User: The target is a four helix bundle protein from the Bacteroidota/Chlorobiota group.

Target sequence: MPMNDLEKRLFDFAVRTIKYLRTLPDSTEIKVITYQLIKSSTSSGANYEESQTGSSKADFTNKVRISLREMRESNYWLRIIKAIDNQDNPELNYLIQESKELKLILGSIVQKSRT

Starting minibinder: DPNEKTFNELYNGSAEVRAAYAKLSALFRRMPDDYLTVPENGEDGGGPIPIPQDPADVGFARELKDAADEFVAAMKRAEQ

Backbone model:
Amino acid sequence: MPMNDLEKRLFDFAVRTIKYLRTLPDSTEIKVITYQLIKSSTSSGANYEESQTGSSKADFTNKVRISLREMRESNYWLRIIKAIDNQDNPELNYLIQESKELKLILGSIVQKSRT
Amino acid sequence: DPNEKTFNELYNGSAEVRAAYAKLSALFRRMPDDYLTVPENGEDGGGPIPIPQDPADVGFARELKDAADEFVAAMKRAEQ
């Protein structure tokens, strides 16, 4: 079955994030951030995918909220990397912007699910 | 509720939802970095509440709010 745009963006975001993190130096602080960001970026997409198979409104809403929380965390860690490096890296800038857009989209979906 | 639809079902089944999604996504792409968003109800609340830091951005804030409201409305209509 074809993925819709949001599904594709969440999957691609996680993949590009992992690939970007592989380019970073192997310092202690980067290792900590890398671990956390890999978890949050992949978990955001996974929880969204799970939300599409839920059997109740409460389960669907909870899974999308988790996806949103994980995307907010991903945006935070990416902004930390930028602050540490203080360089204009195009891939990092893309990931920061994409995570901002994705968390806002997910937020709007959570808003619809509220009754 | 057997009539409740996931977002994938709403998106795939409604051209209106797809159009509203695309419009909102494009506006989010243009959103200034200094916009603030707050959870509506608690830590994991929904939807963005944009608060522009530059008064000249009031027109964009209205565009964004209108597009977000229309996206929510389109999803609700497609679910009925």
């Amino acid at each position: 079955m074809p993925m819709n745009d949001l599904e594709k963006r969440l999957f691609d975001f996680a993949v590009r994030t992992i690939k970007y993190l592989r380019t970073l130096p192997d310092s202690t602080e980067i290792k900590v951030i890398t671990y956390q960001l890999i978890k949050s970026s992949t978990s955001s997409g996974a929880n969204y995918e799970e939300s599409q198979t839920g059997s109740s409104k409460a389960d669907f809403t909870n899974k999308v909220r988790i996806s949103l929380r994980e995307m907010r965390e991903s945006n935070y860690w990416l902004r930390i990397i930028k602050a540490i490096d203080n360089q204009d890296n195009p891939e990092l800038n893309y990931l920061i912007q994409e995570s901002k857009e994705l968390k806002l989209i997910l937020g709007s979906i959570v808003q619809k699910s509220r009754t | 509720d057997p009539n409740e639809k996931t977002f994938n079902e709403l998106y795939n089944g409604s051209a209106e939802v797809r159009a509203a999604y695309a419009k909102l996504s494009a506006l989010f792409r243009r959103m200034p970095d200094d916009y603030l968003t707050v959870p509506e109800n608690g830590e994991d609340g929904g939807g963005p509440i944009p608060i522009p830091q530059d008064p000249a951005d009031v027109g964009f804030a209205r565009e964004l709010k209108d597009a977000a409201d229309e996206f929510v409305a389109a999803m609700k209509r497609a679910e009925q």

Every structure and every effect on binding here is a computed prediction, not a measurement.

Is the binder mutation Y21R predicted to strengthen its hold on the target?

Model: No, predicted binding gets far weaker. In the binder's second helix, Y21 hydrogen-bonds to target D5 and R9 and rests against D5, L6 and I105. With arginine, no reliable pose emerges. A positive charge probably suits neither the hydrophobic residues nor nearby R9.

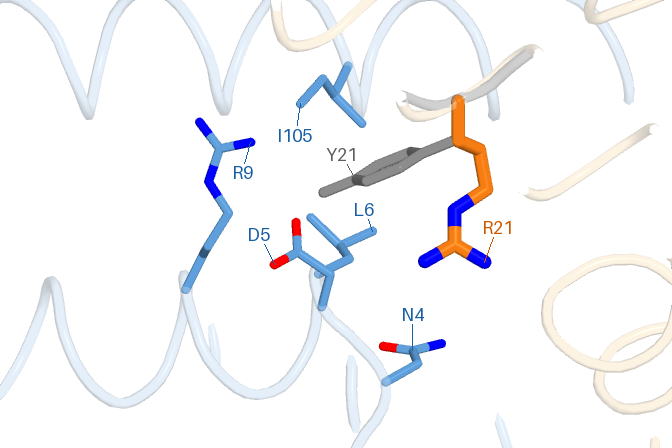
Y21R overlaid on the earlier pose near target D5, L6, R9 and I105, with the old side chain gray, the new one orange and target residues blue. Throughout, dashed lines are the polar contacts of just the one model drawn; the description keeps to bonds found in a majority of the models.

User: True or false: compared with the starting design, E4F changes predicted binding very little.

Model: False; predicted binding improves. Binder loop residue E4 touches target K57 and hydrogen-bonds to its backbone. F4 gives up that bond but lies against target S56, K57 and F60, suggesting that this patch rewards an aromatic ring. E4F is carried forward.

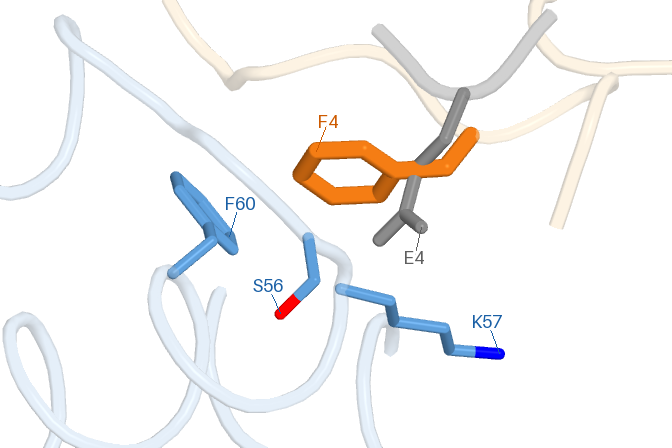
E4F beside target S56, K57 and F60.

User: Does adding M31H make a better or a worse binder?

Model: Neither; it is predicted to stay comparable. In a binder loop, M31 leans on target Q97, whereas H31 hydrogen-bonds to it through its own backbone, apparently an even trade. M31 stays.

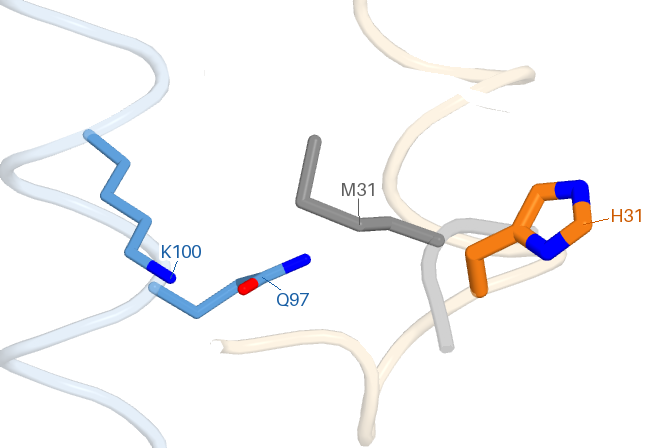
M31H with target Q97 and K100.

User: How would you characterise the impact of E79D on the bound state?

Model: The modelled bound state is about as stable as before. From the binder's third helix, either acid touches target K112 and forms a salt bridge with it, so the shorter reach seems sufficient.

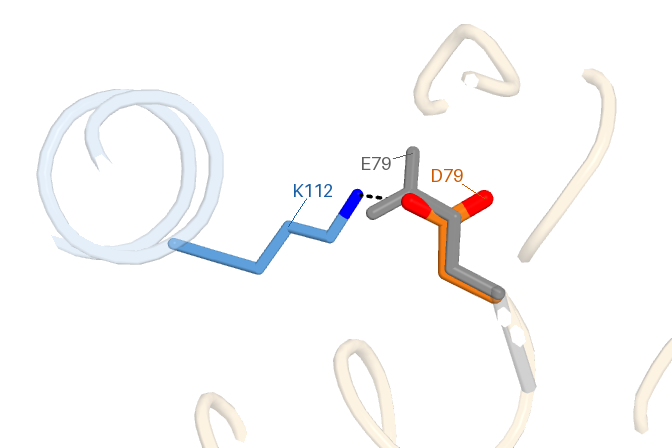
E79D next to target K112.

User: Tag V72E against the best design so far: better, worse or tie.

Model: A predicted tie. V72, in the binder's third helix, contacts target S108, Q111 and K112. Glutamate keeps only K112 of these but adds a hydrogen bond to target T115, which may offset the lost packing.

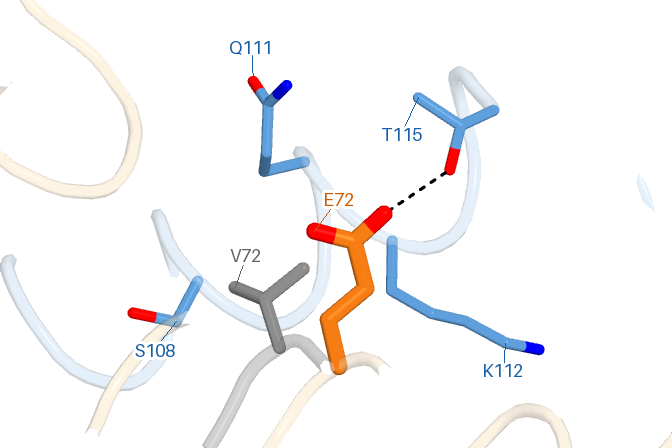
V72E among target S108, Q111, K112 and T115.

User: Does M75E strengthen the binder's modelled grip?

Model: No, predicted binding stays roughly where it was. M75, also in the third helix, sits against target S108, I109 and K112, while glutamate reaches only K112. New contacts elsewhere, including binder F7 against target F60, may compensate.

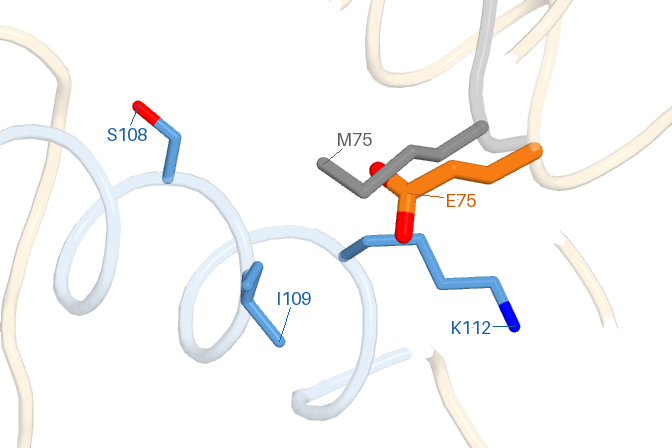
M75E facing target S108, I109 and K112.

User: True or false: compared with the best design so far, D1W changes predicted binding very little.

Model: False; predicted binding deteriorates. D1, at the binder's N-terminus, forms a salt bridge with target K57, whereas tryptophan finds no lasting contact. The likely cost is a charge pair lost with nothing in return.

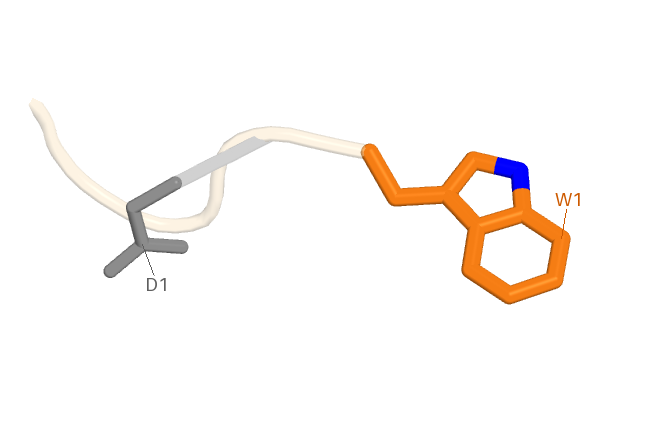
D1W with the old binder overlaid on the new pose and no target residue near enough to draw.

User: Would you assess the T6S design as a better or a worse binder?

Model: Neither; the predictions are comparable. Binder loop residue T6 hydrogen-bonds to target Q52 and nestles against Q52 and F60. Serine retains the bond and the F60 contact, so threonine's extra methyl group looks dispensable.

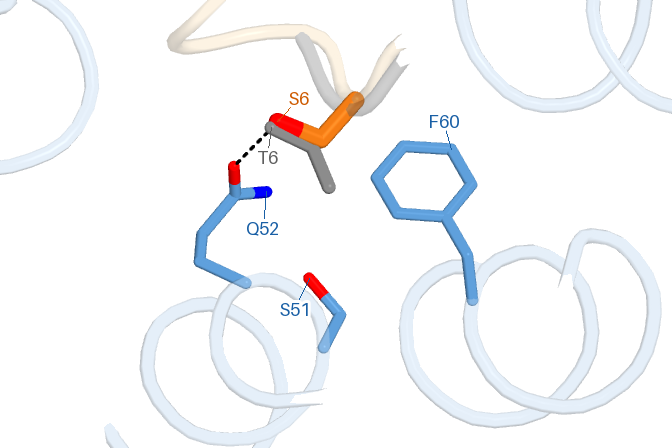
T6S near target S51, Q52 and F60.

User: What impact does P48F have on the bound state?

Model: The modelled bound state is stabilised. P48, in the binder's second strand, has no consistent target contact, but phenylalanine reaches target L104. Covering that hydrophobic side chain plausibly explains the gain, although contacts also shift elsewhere. P48F joins E4F in the best design so far.

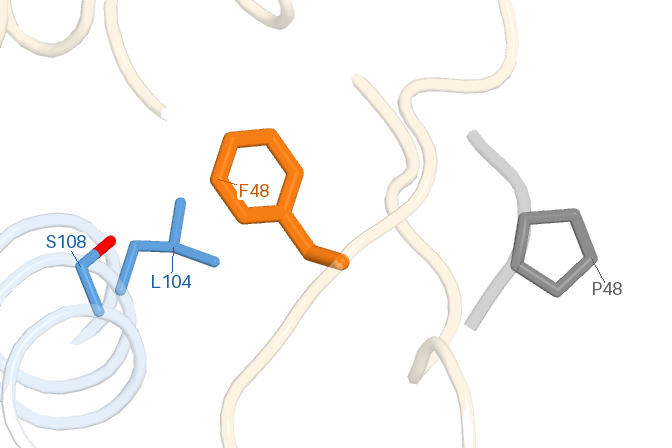
P48F by target L104 and S108, with the old binder overlaid on the new pose.

User: Tag Y11R, added to E4F/P48F, as better, worse or tie.

Model: Worse, by prediction. Y11, in the binder's first helix, rests on target N4. Arginine instead contacts target D5 and forms a salt bridge with it, while binder Y21 loses its packing against target L6. The new charge pair apparently fails to repay those losses.

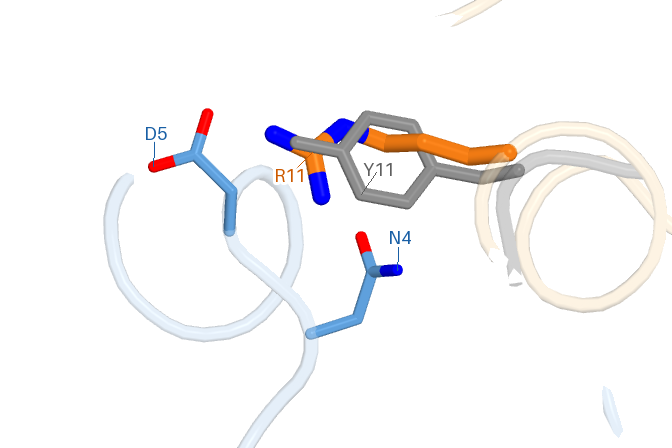
Y11R alongside target N4 and D5.

User: Is F28L expected to tighten the binder's hold?

Model: Yes, it strengthens predicted binding. In the binder's second helix, both residues fit against target E101, L104 and I105 and hydrogen-bond through their backbone to Q97. These unchanged contacts don't explain the gain. Elsewhere, binder T37 now meets target L104 as binder M31 leaves it, so the smaller leucine may let its neighbours settle differently. F28L is kept.

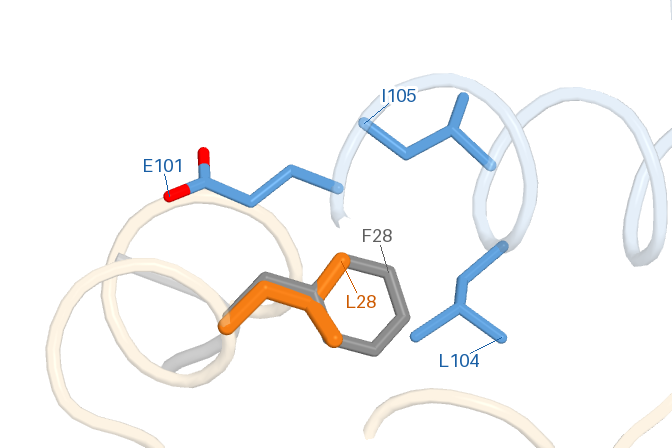
F28L against target E101, L104 and I105.

User: True or false: compared with E4F/F28L/P48F, Y21K changes predicted binding very little.

Model: False; predicted binding deteriorates sharply. Binder Y21 packs against target D5, L6 and I105 and hydrogen-bonds to D5, R9 and the L6 backbone. With lysine, as with arginine, the binder cannot be placed with confidence. A flexible, positive chain seems a poor substitute for the ring and its hydroxyl.

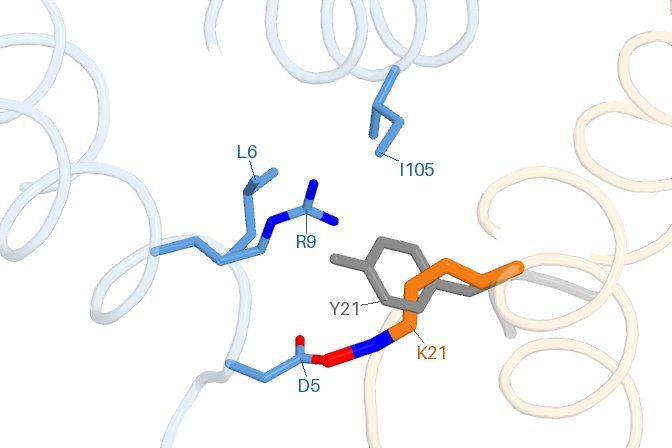
Y21K with target D5, L6, R9 and I105.

User: Does E43D turn this into a better or a worse binder?

Model: Neither; computed binding stays comparable. This binder loop position hydrogen-bonds to target R72 through its backbone, which aspartate does just as glutamate does.

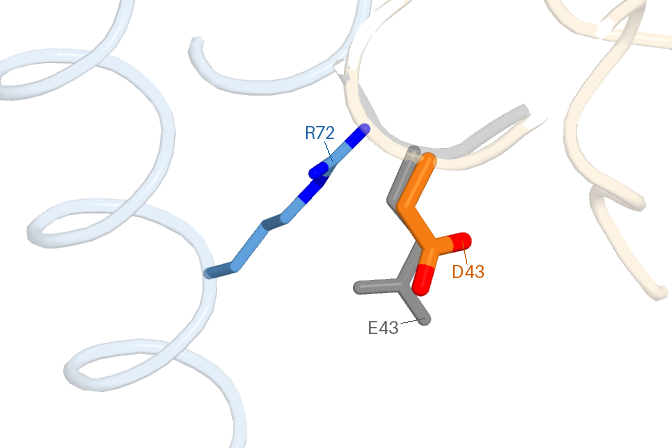
E43D near target R72.

User: How does E79H affect the bound state?

Model: It is predicted to be destabilised. Histidine still touches target K112, but the salt bridge made by binder E79 is gone. Since aspartate keeps that bridge and ties, negative charge is probably what counts here.

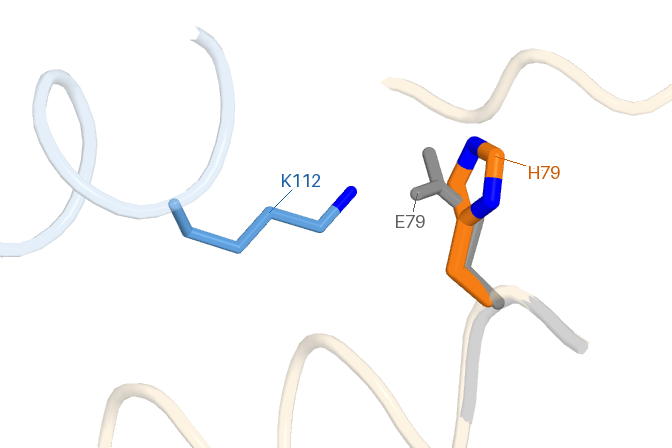
E79H beside target K112.

User: Which tag fits E43Q: better, worse or tie?

Model: Tie, in the predictions. The binder's backbone bond to target R72 survives without the charge. Neighbouring binder D44 loses its backbone bond to target R65, at no evident cost.

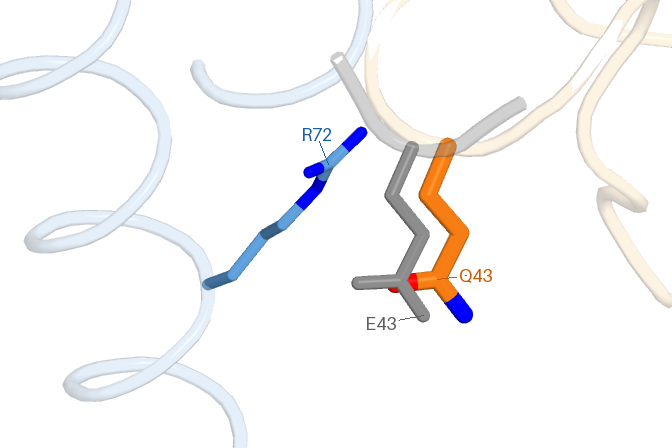
E43Q next to target R72.

User: Does D44E strengthen the predicted hold on the target?

Model: No, it stays about level. Binder loop residue D44 hydrogen-bonds through its backbone to target R65. Glutamate keeps that bond and adds another from its backbone to target R114, perhaps too exposed to water to contribute much.

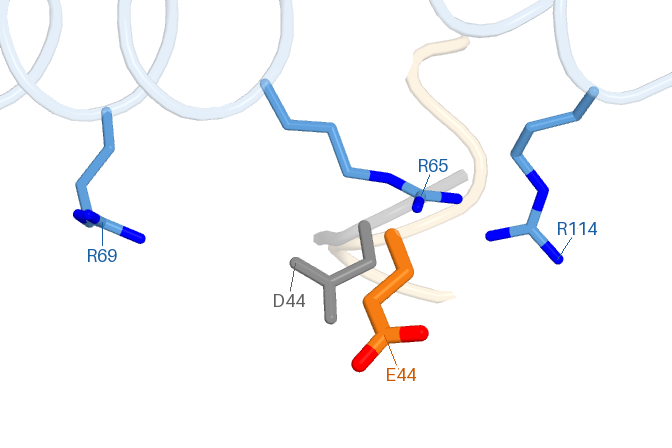
D44E among target R65, R69 and R114.

User: True or false: against the best design so far, R29T changes predicted binding very little.

Model: True. R29, in the binder's second helix, forms a salt bridge with target E101 but lies close to the positive target R9. Threonine hydrogen-bonds to E101 instead, so losing both an attraction and a repulsion may even out.

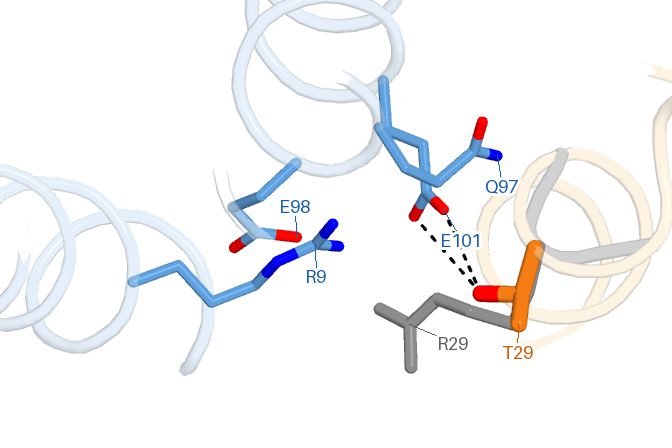
R29T with target R9, Q97, E98 and E101.

User: Would G47H give a better or a worse binder?

Model: A worse binder, as modelled. Binder loop residue G47 makes a backbone-to-backbone hydrogen bond with target G107, whereas histidine leans on target Q111. Binder E43 and D44 also lose their backbone bonds to target R72 and R65, although D44 gains a salt bridge with R72. Glycine probably permits a close approach that a bulky residue disrupts.

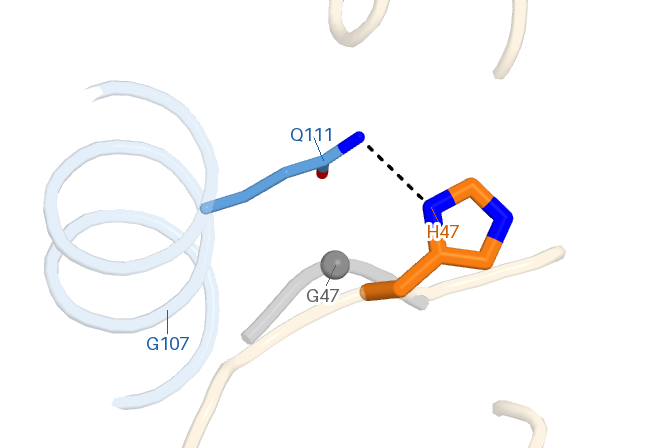
G47H by target G107 and Q111.

User: How would you describe the effect of V72L on the bound state?

Model: Its predicted stability is essentially unaltered. Leucine keeps valine's contacts with target Q111 and K112 but loses S108, while binder L10 and E79 gain packing against K112. With glutamate also tying, this helix position appears tolerant.

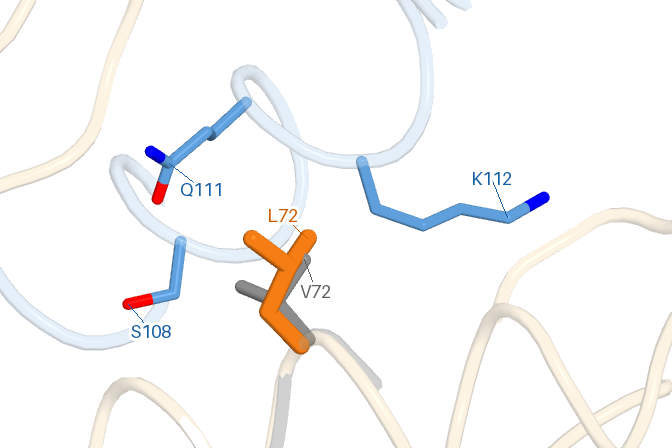
V72L facing target S108, Q111 and K112.

User: Which design is best overall?

Model: E4F/F28L/P48F, which has a confidently modelled interface and is predicted to bind far better than the start.

Its sequence: DPNFKTFNELYNGSAEVRAAYAKLSALLRRMPDDYLTVPENGEDGGGFIPIPQDPADVGFARELKDAADEFVAAMKRAEQ

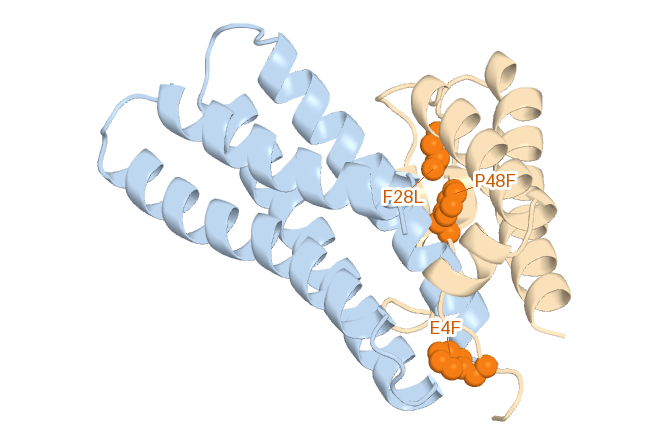
The whole final complex, with the target pale blue, the binder pale orange and the E4F/F28L/P48F side chains as orange spheres.

User: What does this target want from a binder?

Model: The predictions favor hydrophobic side chains at three binder positions: F4 against target F60, L28 against target L104 and I105, and F48 against target L104. They also favor keeping binder Y21 by target D5, L6 and R9, and binder Y11 by target N4. Acids suit binder positions 1 and 79, opposite target K57 and K112, and glycine suits position 47, where the backbones meet.

Binder F7 and F71 cover target I109, and binder N8 hydrogen-bonds to target N4, E7 and Y48, though no mutation tests them. Binder positions 6, 29, 31, 43, 44, 72 and 75 accept the substitutions tried without clear benefit.

The predictions argue against bulk at binder position 47, removing the acids at 1 and 79, arginine at 11 and, above all, a positive side chain in place of Y21.